Nanobody design against a DUF6957 domain-containing protein

Target, from Gammaproteobacteria: MNIEEFLDQTDRVFNDEGIPCDFGCSQHSIPTMIEYVKNNLSPYPYTVVSGWKWIDIDVSKEIKEDLKKYGFKPCALFARKVIDAERMRRFNSVRTTLLQGFHNNCIFLTQNTAYILCGPGKRVSINSRVFSSLMG

Starting nanobody: QVQLQESGGGLVQPGGSLRLSCAASGSIFIYFYMGWYRQAPGKQREQVATIDIFGYTEYADSVKGRFTISRDNAKNTVYLQMNSLKPEDTAVYYCNARNTRDNGRRTDSWGQGTQVTVSS

Folding the sequences together gives this model.
């Protein structure tokens, strides 16, 4: 991957572009979704986000099957705004780790947090090497 | 609490080979990065090789072509195959496992180290 392709895909994560994505819940549903997390996904803390982008990570079939064996999907989330969070956060935006589960069309569960997706979002695809660089 | 246990160190002649292993026990996490670092007497700890969950590797220039890092996610284990060993490779080798969290926050776990001695 050349530097131009790398920078383009990095920009793809953080800009406003992408394919419209119909996941997410209404603001009225947020209390119900928080209750769901507390009752069904304990002990994961919840974080409610908006302006979110679903990131598909392009991996080989072999890597996809390996991730699946351990309960991960090659997907992550970027969200521009944290609306509400069970734990104190230093930043208004979030960049997540890999998806473990997706519930009720709006709960993006990672190894660390249950992210409740408020409102509509967008969806993009990036190369796994680009994603790895964003993880540090 | 994660426990990292290195094995496979020892004394070897120049040009020889060793294979280091490091297993993470007591963890339910799959680590995004695992790696090997080394520290020679009187020197700072330096990165030798890292590998991410997708299999992408990075090597220090001094070991490229001689060392190969690999991982077994099912066993939560990382390996370092060290070929064409030189006296300059003499160091304590430390295993690292990095739990990467949201916004790139990181928690590193370290093993106790295993001695590698390359003696002419």
């Amino acid at each position: 991957m050349n530097i131009e392709e790398f920078l383009d895909q990095t920009d793809r994560v953080f800009n406003d572009e992408g394919i419209p994505c119909d996941f997410g819940c209404s603001q009225h549903s947020i209390p119900t979704m928080i209750e769901y997390v507390k009752n069904n996904l304990s002990p994961y803390p919840y974080t409610v986000v908006s302006g979110w982008k679903w990131i598909d990570i392009d991996v080989s079939k072999e890597i996809k099957e390996d991730l699946k064996k351990y309960g991960f999907k090659p997907c992550a989330l970027f969200a521009r705004k944290v609306i509400d969070a069970e734990r104190m956060r230093r930043f208004n935006s979030v960049r997540t780790t890999l998806l473990q589960g997706f519930h009720n069309n709006c709960i993006f569960l990672t190894q660390n947090t249950a992210y409740i997706l408020c409102g509509p979002g967008k969806r993009v695809s990036i190369n796994s090497r680009v994603f790895s660089s964003l993880m540090g | 609490q994660v426990q990292l246990q290195e094995s496979g160190g020892g004394l070897v002649q120049p040009g020889g080979s060793l294979r280091l292993s490091c297993a993470a026990s007591g963890s339910i996490f799959i680590y995004f990065y695992m790696g090997w670092y080394r520290q020679a007497p009187g020197k700072q700890r330096e990165q030798v090789a890292t590998i991410d969950i997708f299999g992408y590797t990075e090597y220090a220039d001094s070991v490229k072509g001689r060392f190969t890092i690999s991982r077994d996610n099912a066993k939560n284990t990382v390996y370092l195959q060290m070929n064409s060993l030189k006296p300059e490779d003499t160091a304590v080798y430390y295993c690292n496992a990095r739990n990467t969290r949201d916004n790139g926050r990181r928690t590193d776990s370290w093993g106790q180290g295993t001695q590698v001695t390359v003696s002419s």

The site on the target includes a hydrophobic patch (I57, V59, I63, L67, F131), neighbouring polar helix residues (S128, R129, S132), the chain end (M135, G136) and loops around R95 and N112. Numbering is sequential along each chain, with no antibody scheme. Structures and outcomes alike are computed, with each effect drawn from comparing predicted interfaces rather than from measurement. Every round mutates the reference, the best nanobody so far.

1. Y33Q/F54Q replaces two aromatics. Y33 in CDR1 hydrogen-bonds to the target's S132 backbone and touches G136, while F54 in CDR2 covers the hydrophobic patch and target S128. The modelled interface deteriorates sharply. Q33 has no stable contact, and Q54 reaches only target S128 and S132, so lost nonpolar packing is a likely cause.

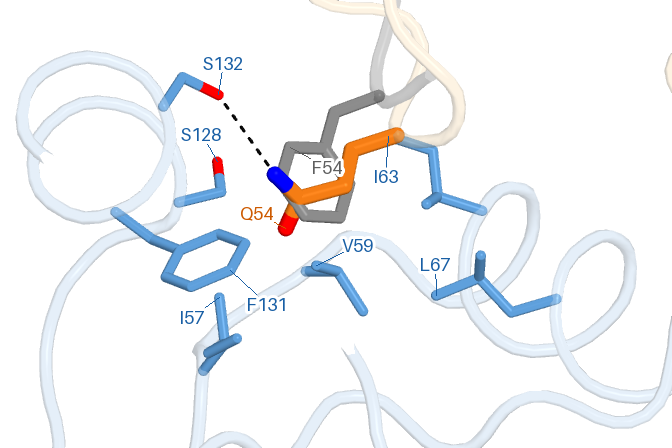
F54Q (old side chain gray, new orange) with target residues in blue, including I57, V59, L67 and F131. The close-ups each come from a single predicted structure, whose polar contacts are dashed; a bond that most other predictions lack is treated as absent in the text.

2. F32M/Y33F alters F32, which lies against target F131, S132 and M135, and removes the hydroxyl of Y33. The prediction is essentially level, and the reference stays. M32 makes no lasting contact, while F33 touches target S132 and G136 without the hydrogen bond. New packing between binder Y31 and target F72 may offset the losses.

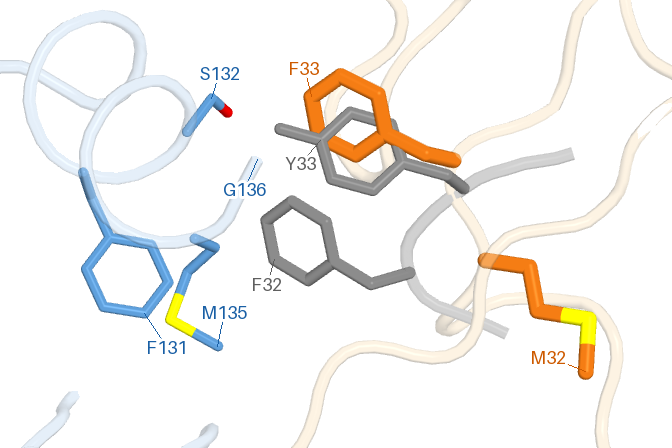
F32M/Y33F with target F131, S132, M135 and G136.

3. D52Y/Y56D/D102Q/R106N changes four polar contacts. In CDR2, D52 and Y56 hydrogen-bond to target S132 and S128. In CDR3, D102 forms a salt bridge with target R89, and R106 bonds to the target's G136 backbone. The variant comes out far behind in the prediction. It cannot be placed reliably, so contacts cannot explain the loss.

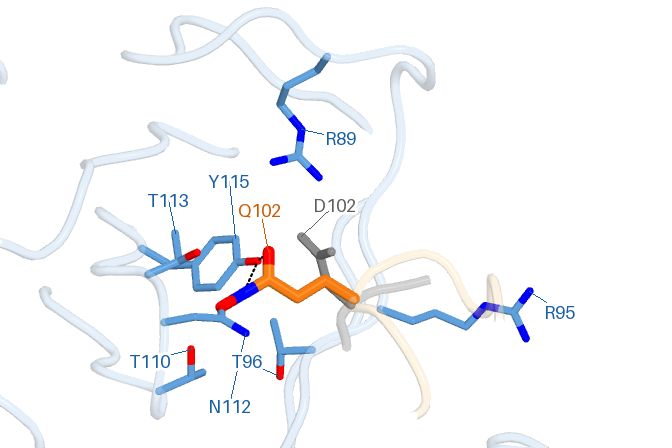
D102Q with target R89, T96, T110 and Y115.

4. Y33W/F54I enlarges the ring beside target S132 and G136 and swaps the ring on the hydrophobic patch for a branched chain. The modelled interface deteriorates. W33 only grazes its neighbours, and I54 misses target I57 and L67. Hydrophobic character may need the right shape too, though either mutation could be responsible.

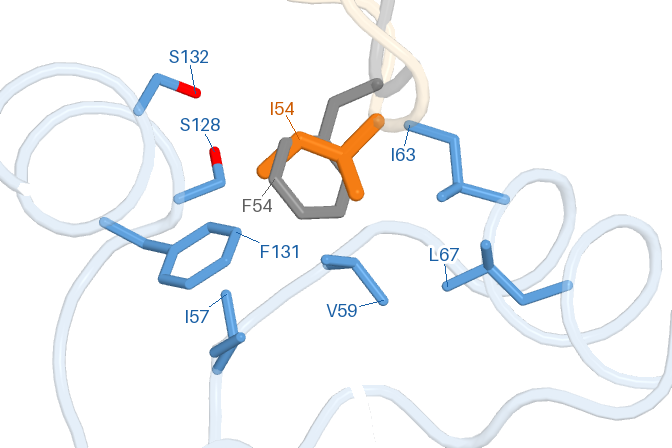
F54I with target I57, V59, I63, L67 and F131.

5. D52Y/F54Y puts tyrosines in place of the aspartate bonded to target S132 and the phenylalanine on the patch. This pair falls behind in the prediction. Y52 touches target S132 without bonding, and Y54 loses target I57, V59, I63 and L67. Its hydroxyl may favor the more polar surroundings of target S132, whose backbone it now bonds to.

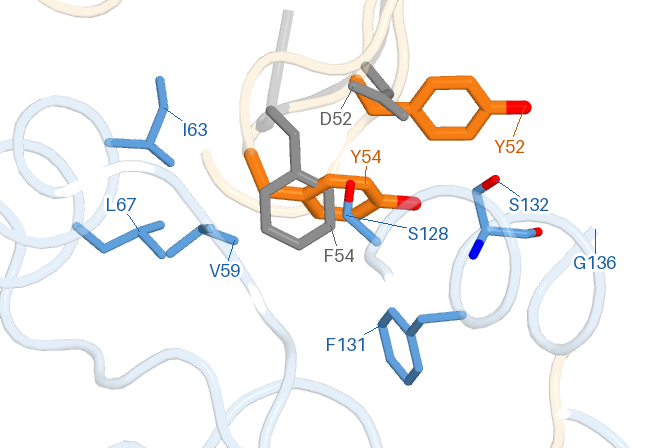
D52Y/F54Y with target V59, S128, F131 and S132.

6. F54Q/T100Q introduces amides at the patch and at CDR3's T100, which rests on target M135. A large deterioration of the modelled interface follows. The nanobody shifts, and Q54 contacts only target V59 and S128. Binder Q100 still touches target M135, which points to the missing ring as the likelier cause.

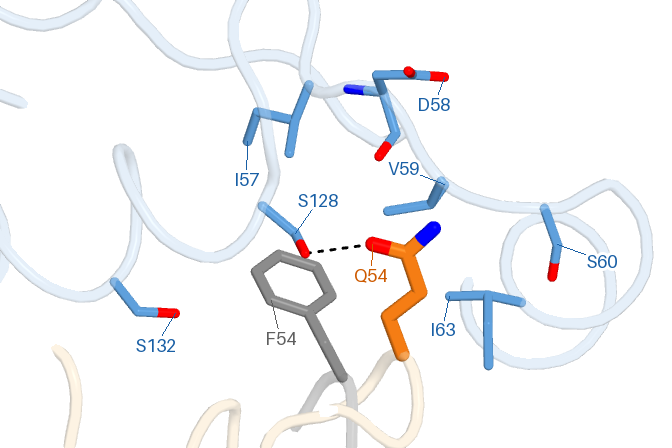
F54Q with target I57, V59, I63 and S128.

7. F29L/Y33I/D102S/N103Y spans two loops. F29 touches target Q111, Y33 bonds to target S132, D102 engages target R89 and Y115, and N103 bonds to the target backbone at S93 and R95. The prediction puts the variant far behind. No dependable pose emerges, so the effects of the four mutations remain unclear.

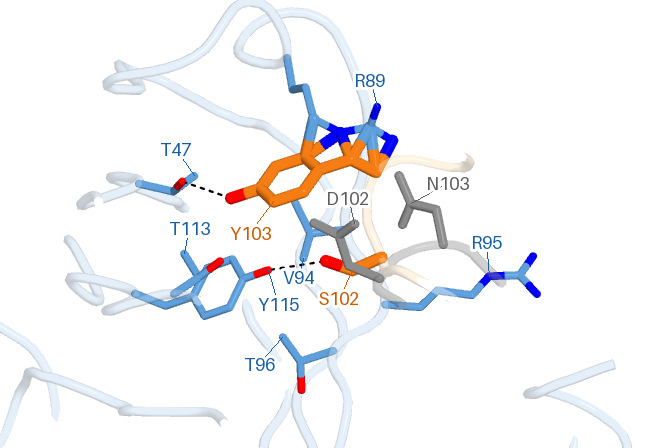
D102S/N103Y with target R89, V94, R95 and Y115.

8. R101M/R106K replaces two CDR3 arginines: R101 skims target T97, N112 and M135, and R106 bonds to the target's G136 backbone. The modelled interface improves, and this becomes the reference. M101 stays peripheral, while K106 bonds to the backbones of both target M135 and G136. Binder F29 also moves onto target L67, Y70 and F72. Lysine may fit the chain end better, but its contribution is not isolated.

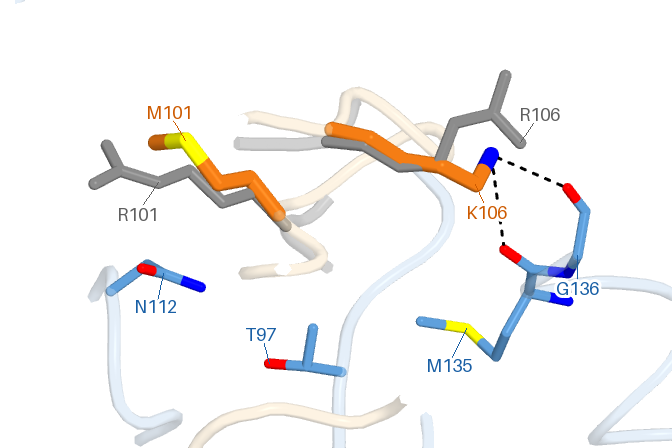
R101M/R106K with target T97, N112, M135 and G136.

9. I30P/Y56N changes I30, now only brushing target F72 and Q111, and Y56, which contacts target S128 and R129. The pair comes out ahead in the prediction and is carried forward. P30 makes little contact, N56 keeps the hydrogen bond to target S128, and the binder's T57 backbone gains one to target R129. The smaller side chain may let CDR2 settle, or proline may stiffen CDR1.

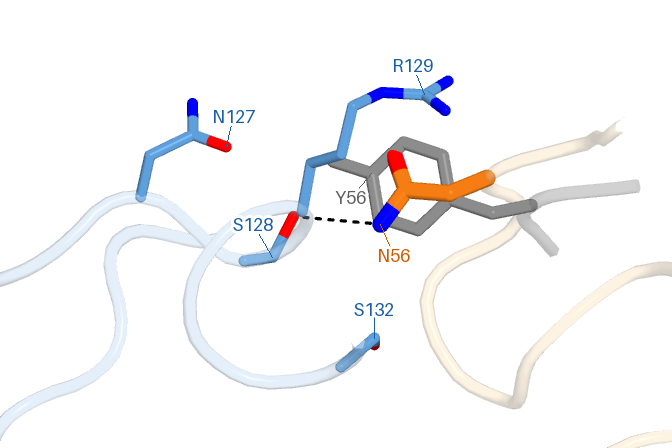
Y56N with target N127, S128, R129 and S132.

10. F54Y/E58N adds a hydroxyl at the patch and neutralizes CDR2's E58, which forms a salt bridge with target R129. The modelled interface deteriorates. Y54 keeps the same packing partners, but N58 hardly reaches the arginine. The lost charge pair is a plausible cause, although the hydroxyl may also carry a cost.

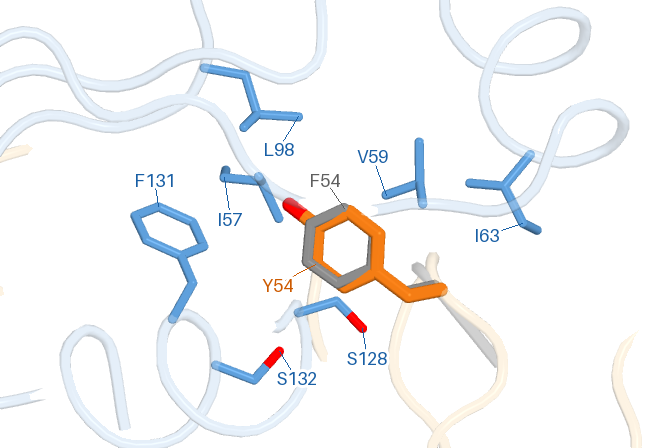
F54Y with target I57, V59, S128 and F131.

11. F32L/N103Y replaces F32, against target F131 and S132, and N103, bonded to the target's R95 backbone. The prediction shows no clear change, and neither is kept. L32 loses steady contact, while Y103 retains the backbone-to-backbone bond and lies against target M88, F91, S93 and V94. Gains and losses may cancel.

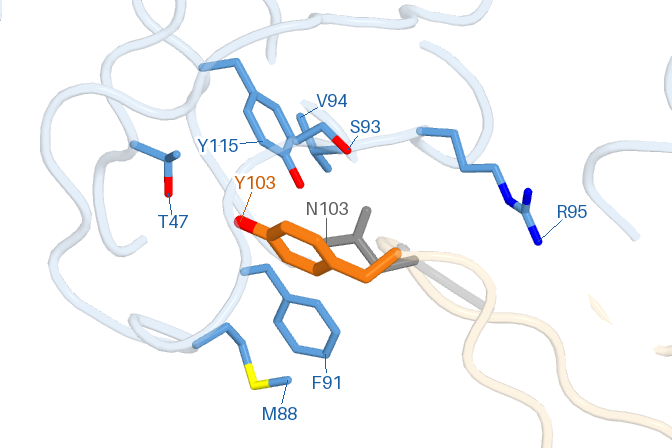
N103Y with target M88, F91, S93, V94 and R95.

12. I28D/T100V/M101Y/T107S changes two residues without stable contacts, I28 and T107, along with T100 on target M135 and M101, which grazes target T97 and N112. The modelled interface improves, giving a new reference. V100 keeps its partner, Y101 packs against target N112, D28 brushes target Y70, and S107 stays free. Valine plausibly suits the nonpolar methionine and tyrosine adds surface, but the credit cannot be divided.

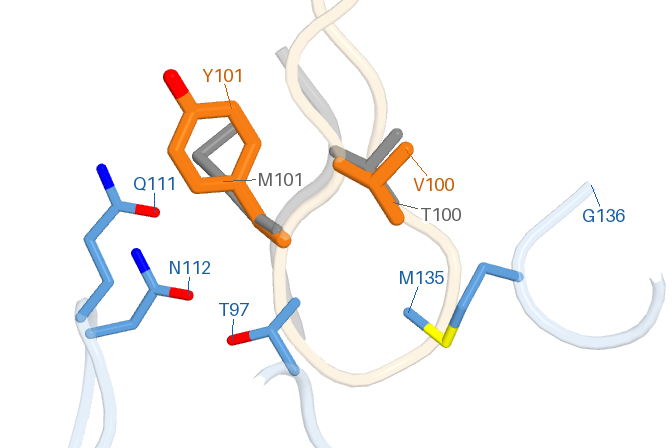
T100V/M101Y with target T97, N112 and M135.

13. F29R/R105L alters F29, resting on target F72, and R105, at the fringe of target N112. The variant is about even in the prediction, so the reference stands. R29 still lies on target F72 and adds a hydrogen bond to target Q100, while L105 has no stable partner. Arginine's long chain may stand in for the ring.

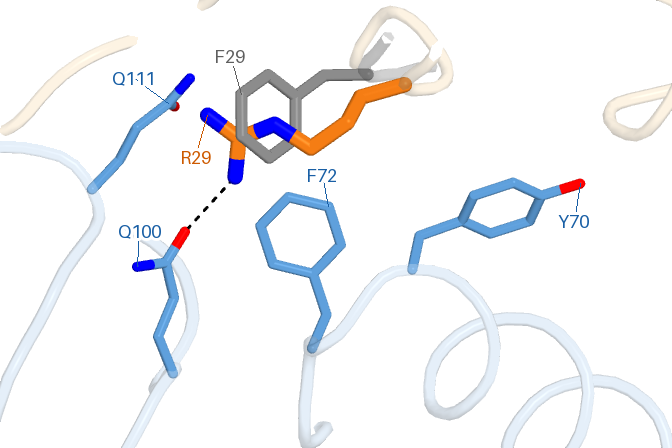
F29R with target Y70, F72, Q100 and Q111.

14. D52T/N56W changes the residues hydrogen-bonded to target S132 and S128. The modelled interface deteriorates greatly. W56 preserves its predecessor's contacts, but T52 loses its bond, and binder F54 loses target L67 and L98. Threonine may lack the reach to bond here, or tryptophan's bulk may displace the loop.

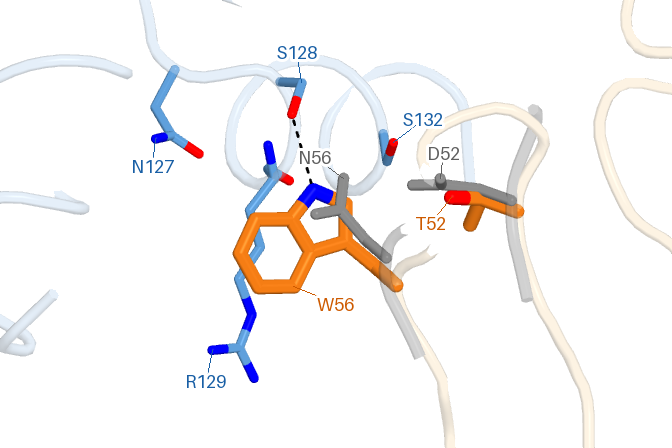
D52T/N56W with target N127, S128, R129 and S132.

15. F54L/Y101N/D102E/K106R changes F54 on the patch, Y101 on target N112, K106 at target G136, and D102, now hydrogen-bonded to target T97, T110, N112 and Y115. The variant comes out behind in the prediction. L54 covers less of the patch, and N101 and R106 lose packing. E102 pairs with target R89 but keeps only the bond to target Y115 from the earlier set, suggesting it is too long for that niche.

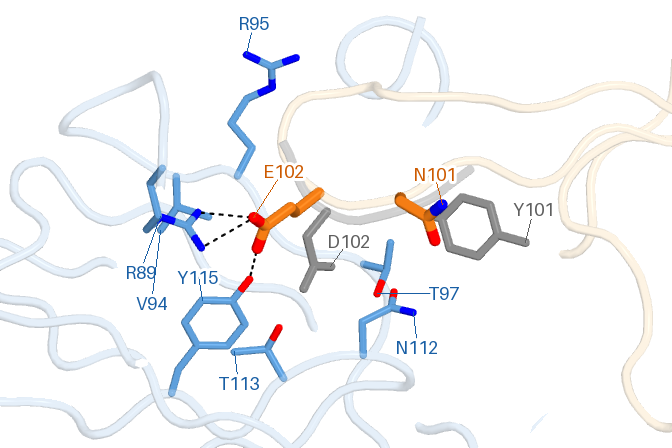
Y101N/D102E with target R89, T97, N112 and Y115.

16. D52E/F54D lengthens the acid bonded to target S132 and replaces the ring on the patch with another acid. The prediction leaves this pair far behind, with no trustworthy pose to inspect. The cost of putting a charge against nonpolar residues is a reasonable guess at the cause.

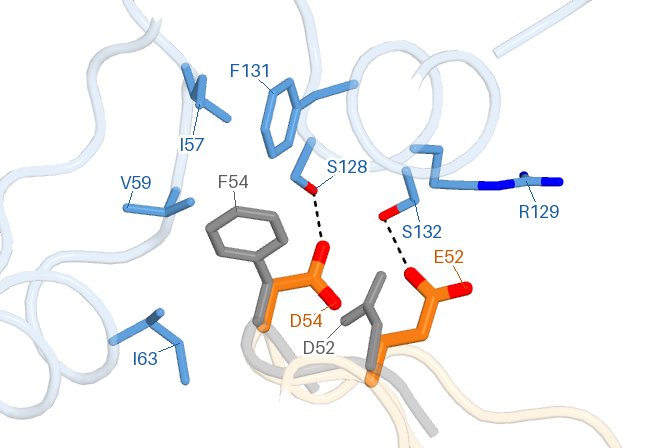
D52E/F54D with target I57, V59, F131 and S132.

The best design is the reference from round 12, carrying I28D/I30P/Y56N/T100V/R101Y/R106K/T107S. It comes out far ahead of the start in the prediction, with a confidently modelled interface.

Final nanobody: QVQLQESGGGLVQPGGSLRLSCAASGSDFPYFYMGWYRQAPGKQREQVATIDIFGNTEYADSVKGRFTISRDNAKNTVYLQMNSLKPEDTAVYYCNARNVYDNGRKSDSWGQGTQVTVSS

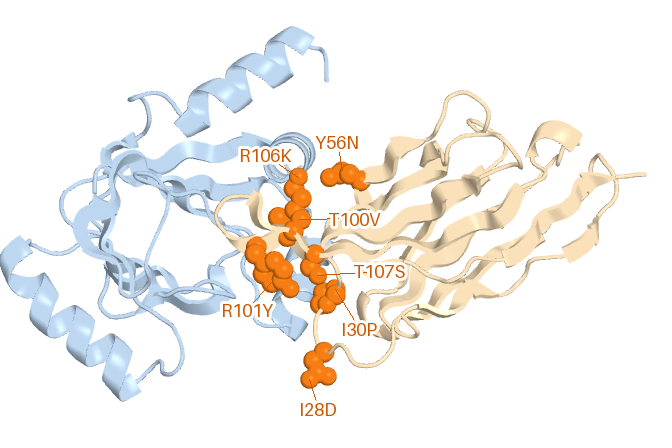
The final complex, with the target pale blue, the binder pale orange and side chains that differ from the start as orange spheres.

The predictions favor a binder anchored through CDR2 and CDR3, though no mutation is tested alone. In CDR2, they favor F54 on the hydrophobic patch, with polar D52, N56 and E58 meeting target S132, S128 and R129. In CDR3, they favor the short acid D102 among the target's hydroxyl groups, nonpolar V100 on target M135, aromatic Y101 on target N112, and K106 at the target's chain end. Binder positions 29, 32 and 103 appear more tolerant, and position 33 accepts tyrosine or phenylalanine. Avoid replacing F54, especially with glutamine or aspartate, and avoid disturbing D52 or D102: every variant that changes one of these three falls behind in the prediction.